Designing a nanobody against Roseibium acylphosphatase

The target is acylphosphatase from Roseibium: MAEERAVHIMVMGRVQGVGYRKWLAKRASSLGLSGWARNLSDGAVEAVLSGPSATVKALLIAAREGPPNALVQEVKVIDEVPLVYGSFEVRETV

The starting nanobody, numbered sequentially along its chain, is: QVQLVESGGGLVQPGGSLRLSCAASGSVSSLFLVGWYRQAPGEQRESVASMYRDGFINYADSVKGRFTISRDNAKNTVALQMNSLKPEDTAVYYCHALKISGDDVSEYWGQGTQVTVSS

Computed backbone of the complex, before any changes:
């Protein structure tokens, strides 16, 4: 069985107003990952990615790309967190 | 375990075309992601085009409509057709791939090929 994990991340750069949350949600959903993404008032995108460890790691690396208009400067893993299940959600800005 | 070798770079006039090719030593169809990055002097390396295993293709906004990524699974190659080239496209272009094996992921980079667009 594949090992599962969930990670809490922050994405910094020109990542708001460019469709980053929806882009990440699409990639995560197509990979069968659970979690959520939301904008923060300081300009970052915050997310949780939950699922098979290798798939989570692969999406973390791919997240440096972002949608066409994004300029991602950093994808920072803050913490490992408890697993999240269900569909990947786009949440409201906080 | 996967080696990536780029070819096709060179000097071209504005408005011209080049086709970059990336030969992979393993099966391209098994890769989670294949694509192209570029880096101009003094700039951050940026994604140009990527193709995911599920068929999703992403292009940087600056190259949409001019560049086309493709792959040939039988030849284990990934190509980038670059049309209507501009001086701003001058950079070292890198082939990039991610492979998922079991509980691990491996990231591979080519050595880079120079593309120079000058009048």

Every structure and binding outcome described here is predicted by computation rather than measured.

1. Y59Q+D103N is a far better predicted binder than the starting design and becomes the reference, the design that new mutants are built on and compared with. The starting nanobody has no reliable placement on the target, whereas this one settles into position. Gln59 in the CDR2 loop just grazes target Pro68, and Asn103 in CDR3 brushes target Met1, Ala2, Glu3 and Ala54. Such faint contacts do not explain the gain, and neither substitution can be credited alone.

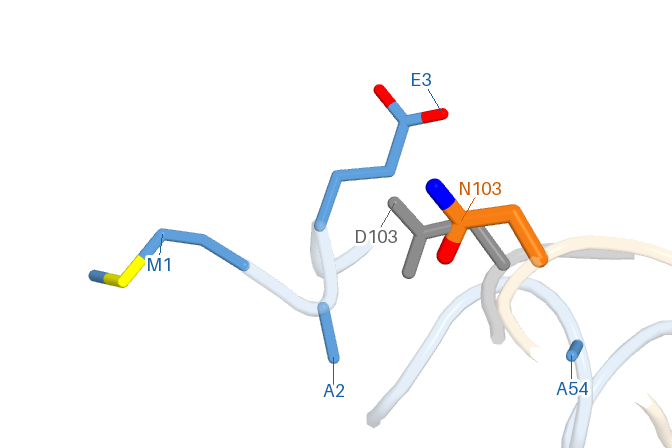
D103N beside target Met1, Ala2, Glu3 and Ala54, with the old side chain in gray, the new one in orange and target residues in blue. In every panel, a dashed line is a polar contact in that particular model; only those that persist from model to model count as bonds in the text.

2. With R53W, predicted affinity rises, and this mutant takes over as the reference. Arg53 in CDR2 has no lasting contact with the target, but Trp53 lies against target Arg27, Leu31, Leu59 and Ala62 and hydrogen bonds to Ser30. The indole probably suits this patch by combining a broad nonpolar face with a hydrogen bond donor. Nearby, binder Tyr52 gains packing with target Trp23 and Glu65, as does binder Asp54 with target Ser30.

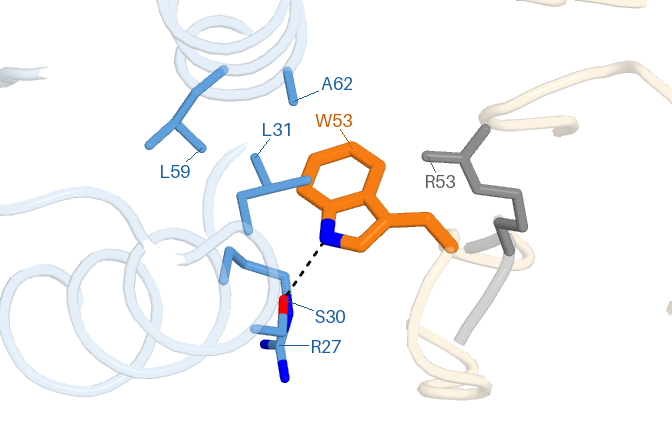
R53W with target Arg27, Ser30, Leu31, Leu59 and Ala62.

3. L98M+I100Y comes out far behind in the prediction. In the reference, both CDR3 residues rest on a target helix, Leu98 against Ile61 and Ile100 against Ala58. With a flexible methionine and a bulky tyrosine in their places, the nanobody cannot be placed reliably. This surface may prefer compact, branched side chains, though either substitution could be responsible.

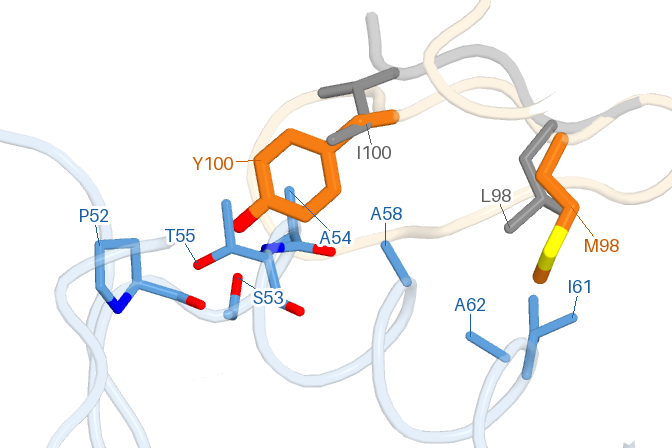
L98M+I100Y laid onto the reference pose, with target residues including Ala54, Ala58, Ile61 and Ala62.

4. The predicted effect of V105W is strongly negative. Val105 in CDR3 fits against target Lys57 and Ala58, and the tryptophan mutant has no well-defined binding position. Since this is the only substitution, the loss belongs to it, most likely because the large ring cannot fit where valine sits close to the helix.

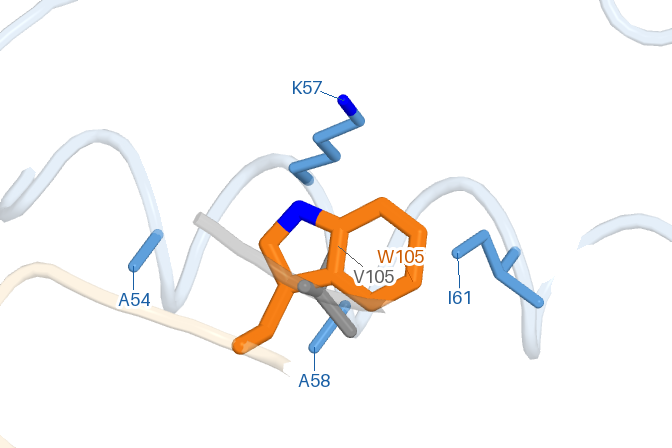
V105W with target Ala54, Lys57, Ala58 and Ile61.

5. D54E+L98A is a poorer predicted binder than the reference. In CDR2, Glu54 keeps the aspartate's salt bridge to target Arg27, along with its hydrogen bond and packing at Ser30. In CDR3, Ala98 no longer reaches target Ile61. Elsewhere, binder Tyr52 picks up target Ala62 and binder Asn58 picks up target Trp23, while binder Trp53 loses target Leu59. The missing leucine packing is a plausible cause, but the longer acid may also carry a cost.

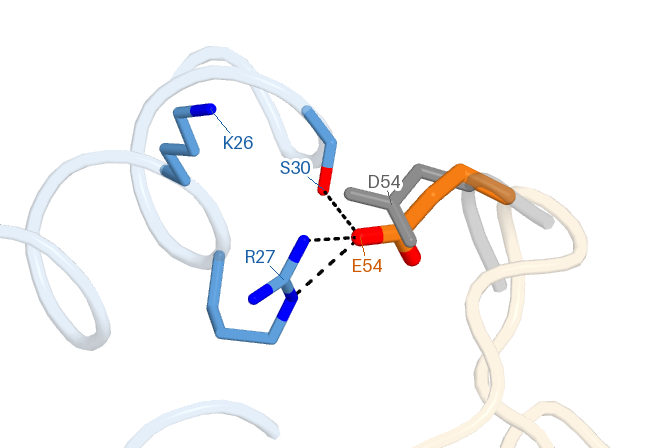
D54E with target Lys26, Arg27 and Ser30.

6. For S50T+D104E, predicted affinity falls sharply. Thr50 in CDR2 hydrogen bonds to target Glu65 as serine does, but binder Tyr52 loses its hydrogen bond to that glutamate and its packing against both Glu65 and target Trp23. The added methyl group may disturb this cluster. In CDR3, the Asp104 salt bridge to target Lys57 also disappears, with Glu104 only skimming target Ala54. The two effects cannot be separated here.

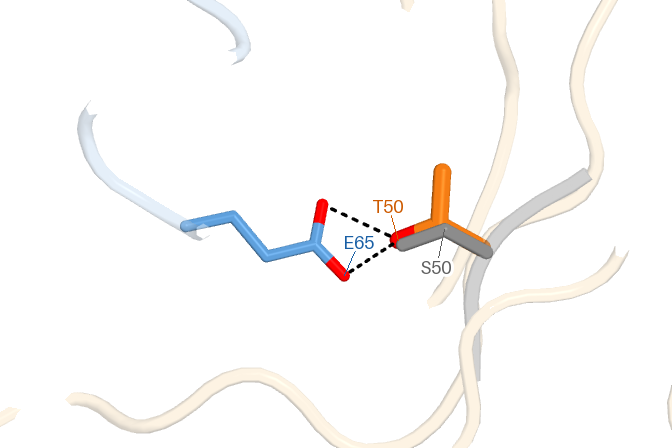
S50T next to target Glu65.

7. F32K+L98M is a much poorer predicted binder. In the reference, Phe32 in CDR1 covers target Leu31 and Ala58 while Leu98 meets target Ile61, but the mutant yields no dependable complex. Putting a charged lysine on a nonpolar patch is probably costly. However, L98M also appears in mutant 3 and could contribute to both losses.

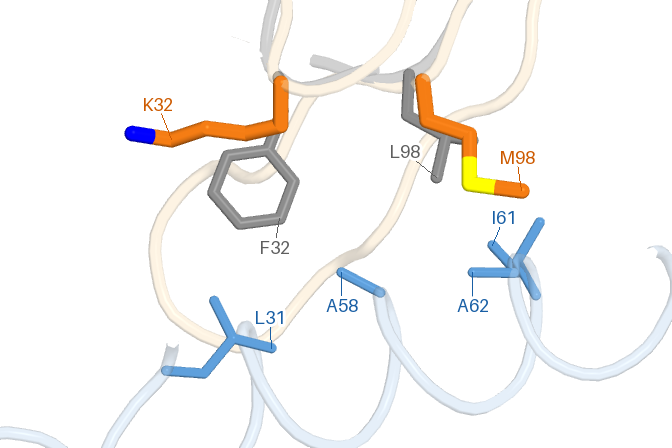
F32K+L98M overlaid on the reference pose, with target Leu31, Ala58, Ile61 and Ala62.

8. N103S+E107F, both in CDR3, has a large negative predicted effect. Asn103 makes only glancing contact with target Ala2, Glu3, Ser53 and Ala54, whereas Glu107 forms a salt bridge with target Arg64. The mutant's position on the target is uncertain. Replacing a paired charge with a bulky nonpolar ring seems the likelier cause, although it is not tested alone.

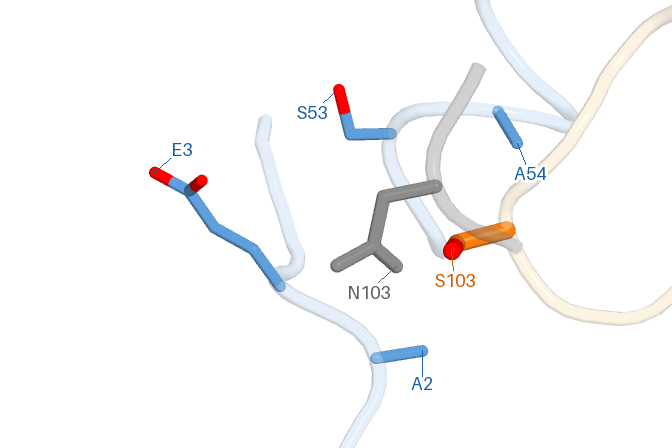
N103S with target Ala2, Glu3, Ser53 and Ala54.

9. With S50G+Y52L, the nanobody comes out far behind in the prediction. Ser50 and Tyr52 in CDR2 both hydrogen bond to target Glu65, and the tyrosine also leans on target Trp23, Arg27 and Glu65. Neither glycine nor leucine offers a side-chain hydrogen bond, which may be why no clear binding arrangement emerges.

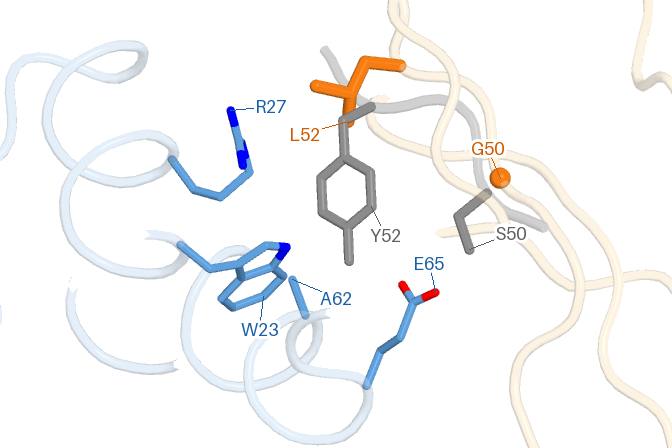
S50G+Y52L laid onto the reference pose, with target Trp23, Arg27, Ala62 and Glu65.

10. Y52Q+N103H makes predicted affinity fall steeply. The mutant cannot be positioned with confidence, so only the old contacts offer clues: Tyr52 is closely engaged with the target, while Asn103 sits at the rim. Glutamine could in principle hydrogen bond to target Glu65, so the rigid ring at binder position 52 may matter too. An effect of His103 cannot be excluded.

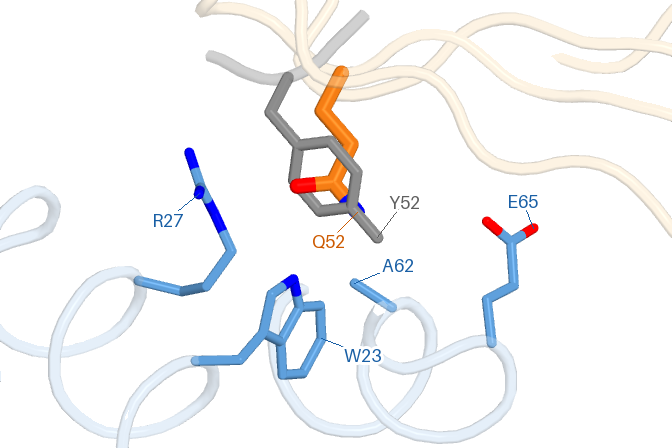
Y52Q with target Trp23, Arg27, Ala62 and Glu65.

11. Y52N+I100S is a far poorer predicted binder, with no settled position on the target. Asparagine may be too short to reproduce the hydrogen bond from Tyr52 to target Glu65. Serine, meanwhile, removes the nonpolar side chain that Ile100 sets against target Ala58. Either substitution, or both, could account for the result.

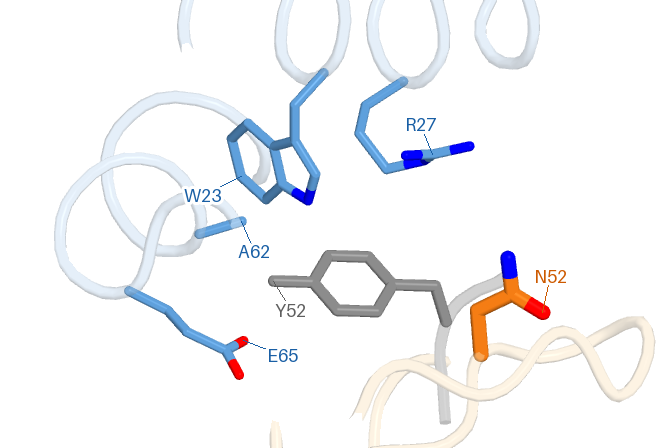
Y52N overlaid on the reference pose, with target Trp23, Arg27, Ala62 and Glu65.

12. For G102M+N103P, the predicted effect is strongly negative. Gly102 merely grazes target Ala54, and its CDR3 neighbor Asn103 is similarly peripheral, so direct contacts do not explain why the nanobody loses its defined placement. Removing a flexible glycine and adding a rigid proline may reshape the loop and displace the residues that do grip the target.

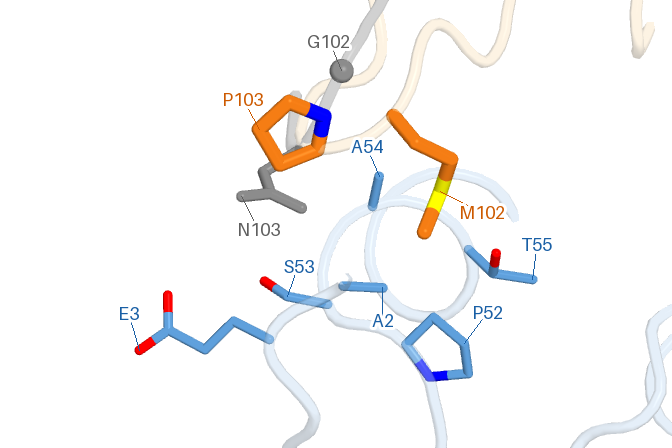
G102M+N103P with target Ala2, Glu3 and the stretch from Pro52 to Thr55.

13. Y52H+F56Y comes out far ahead in the prediction and becomes the reference. In CDR2, His52 keeps the hydrogen bond to target Glu65 while giving up the tyrosine's packing. Tyr56 stays against target Arg27 and hydrogen bonds to target Trp23, which Phe56 only rests on. Elsewhere, binder Leu33 gains packing with target Ala62, and framework Gln44 meets target Gln73 and hydrogen bonds to its backbone. Binder Ser47 loses its hydrogen bond to target Glu65, and binder Trp53 and Asp54 lose packing with target Leu59 and Ser30, respectively. A smaller ring at 52 and an added hydroxyl at 56 may let the nanobody seat better, but the credit belongs to the pair.

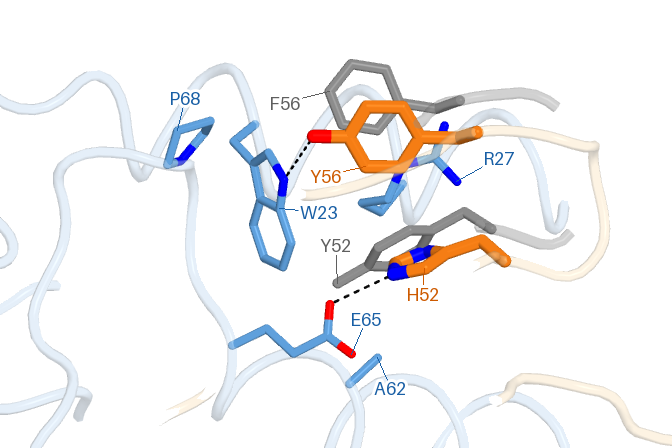
Y52H+F56Y with target Trp23, Arg27, Ala62, Glu65 and Pro68.

14. With N58S, predicted affinity falls a long way. Asn58 in CDR2 hydrogen bonds to both target Glu65 and the backbone of Gly66, and the shorter serine keeps only the Glu65 bond. Binder His52 gains packing with target Arg27, but binder Gln44 loses its packing with target Gln73, and binder Trp53 its hydrogen bond to target Ser30. Asparagine's reach to the target backbone probably helps steady the wider interface.

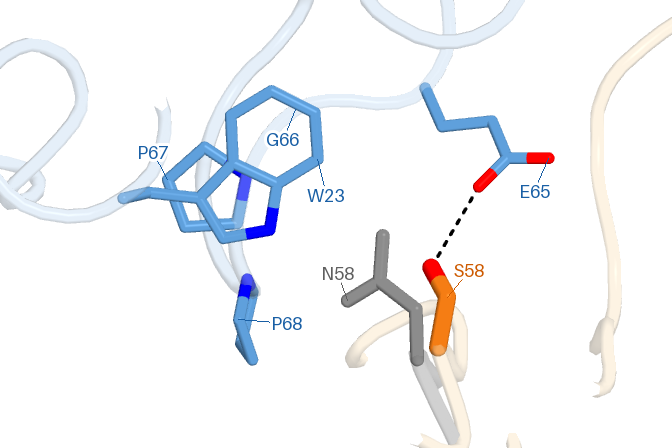
N58S with target Trp23, Glu65, Gly66, Pro67 and Pro68.

15. W53F+E107Q comes out behind the reference in the prediction. Phe53 still touches target Leu31 but lacks the tryptophan's packing against Arg27 and its hydrogen bond to Ser30. Gln107 stays against target Ile61 but, being neutral, loses the salt bridge to Arg64. Both substitutions look conservative, yet each removes a polar interaction, and either may contribute to the decline.

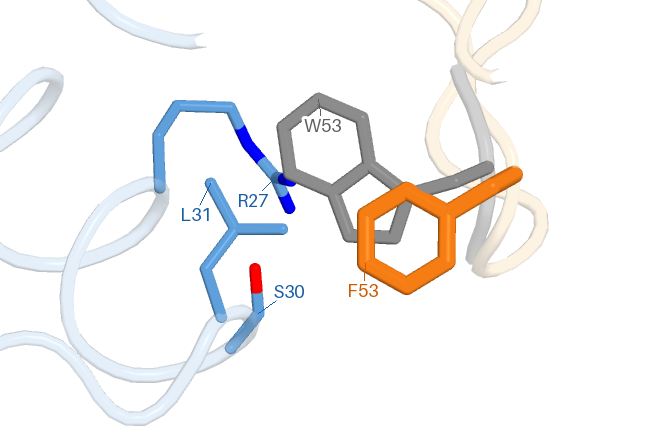
W53F with target Arg27, Ser30 and Leu31.

16. L33I+D104S leaves predicted affinity about level and is not carried forward. Ile33 in CDR1 contacts target Ala62 just as leucine does. Ser104 gives up the salt bridge to target Lys57 and only brushes Ala54, and binder Val105 loses contact with target Ala58. Unless the isoleucine compensates, that salt bridge appears dispensable, which suggests its loss alone does not explain mutant 6.

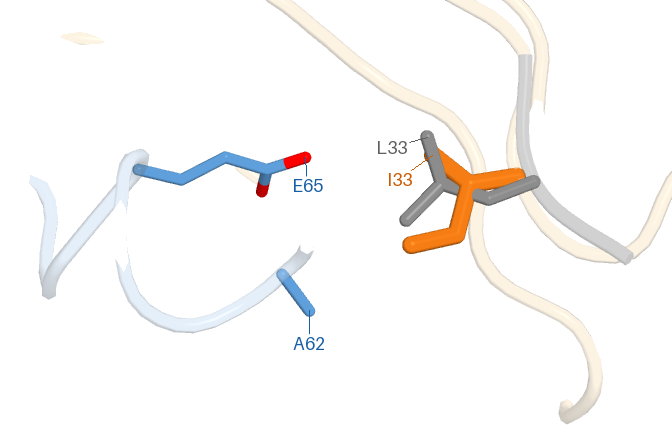
L33I with target Ala62 and Glu65.

The best design overall is mutant 13, a far better predicted binder than the starting nanobody, with a confidently modelled interface. It carries Y52H+R53W+F56Y+Y59Q+D103N, and its sequence is: QVQLVESGGGLVQPGGSLRLSCAASGSVSSLFLVGWYRQAPGEQRESVASMHWDGYINQADSVKGRFTISRDNAKNTVALQMNSLKPEDTAVYYCHALKISGNDVSEYWGQGTQVTVSS

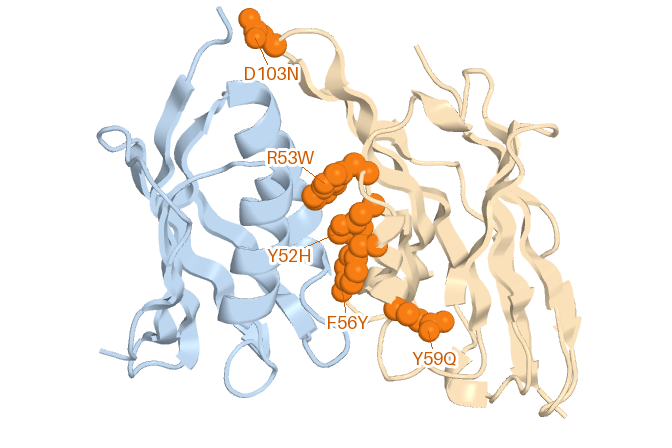
The whole final complex, with the target in pale blue, the binder in pale orange and side chains that differ from the start as orange spheres.

Against this target, the predictions favor a binder that covers the nonpolar faces of the helices and satisfies the polar groups beside them. In CDR2, they favor tryptophan at 53, spanning target Arg27 and Leu31 and bonding to Ser30, and asparagine at 58, reaching target Glu65 and the Gly66 backbone. Single substitutions support both choices. Target Glu65 also takes hydrogen bonds from binder Ser50 and from a ring at 52, best a histidine paired with Tyr56, which bonds to target Trp23.

In CDR3, the predictions favor medium-sized, branched nonpolar side chains at 98, 100 and 105, lying along the target helix from Ala54 to Ile61. Phe32 and either leucine or isoleucine at 33 extend this surface from CDR1. Acidic residues at binder positions 54 and 107 pair with target Arg27 and Arg64, while the acid at 104 looks optional. Framework Gln44 and Asp61 add hydrogen bonds to the target backbone at Gln73 and Pro68, though neither is varied.

The predictions argue most directly against tryptophan at binder position 105 and serine at 58. With less certainty, because the substitutions come in pairs, they also disfavor replacing Ser50, removing the ring at 52, putting a charge at 32, removing the charge at 107, swapping out the branched residues at 98 and 100, and stiffening the CDR3 loop at 102 and 103.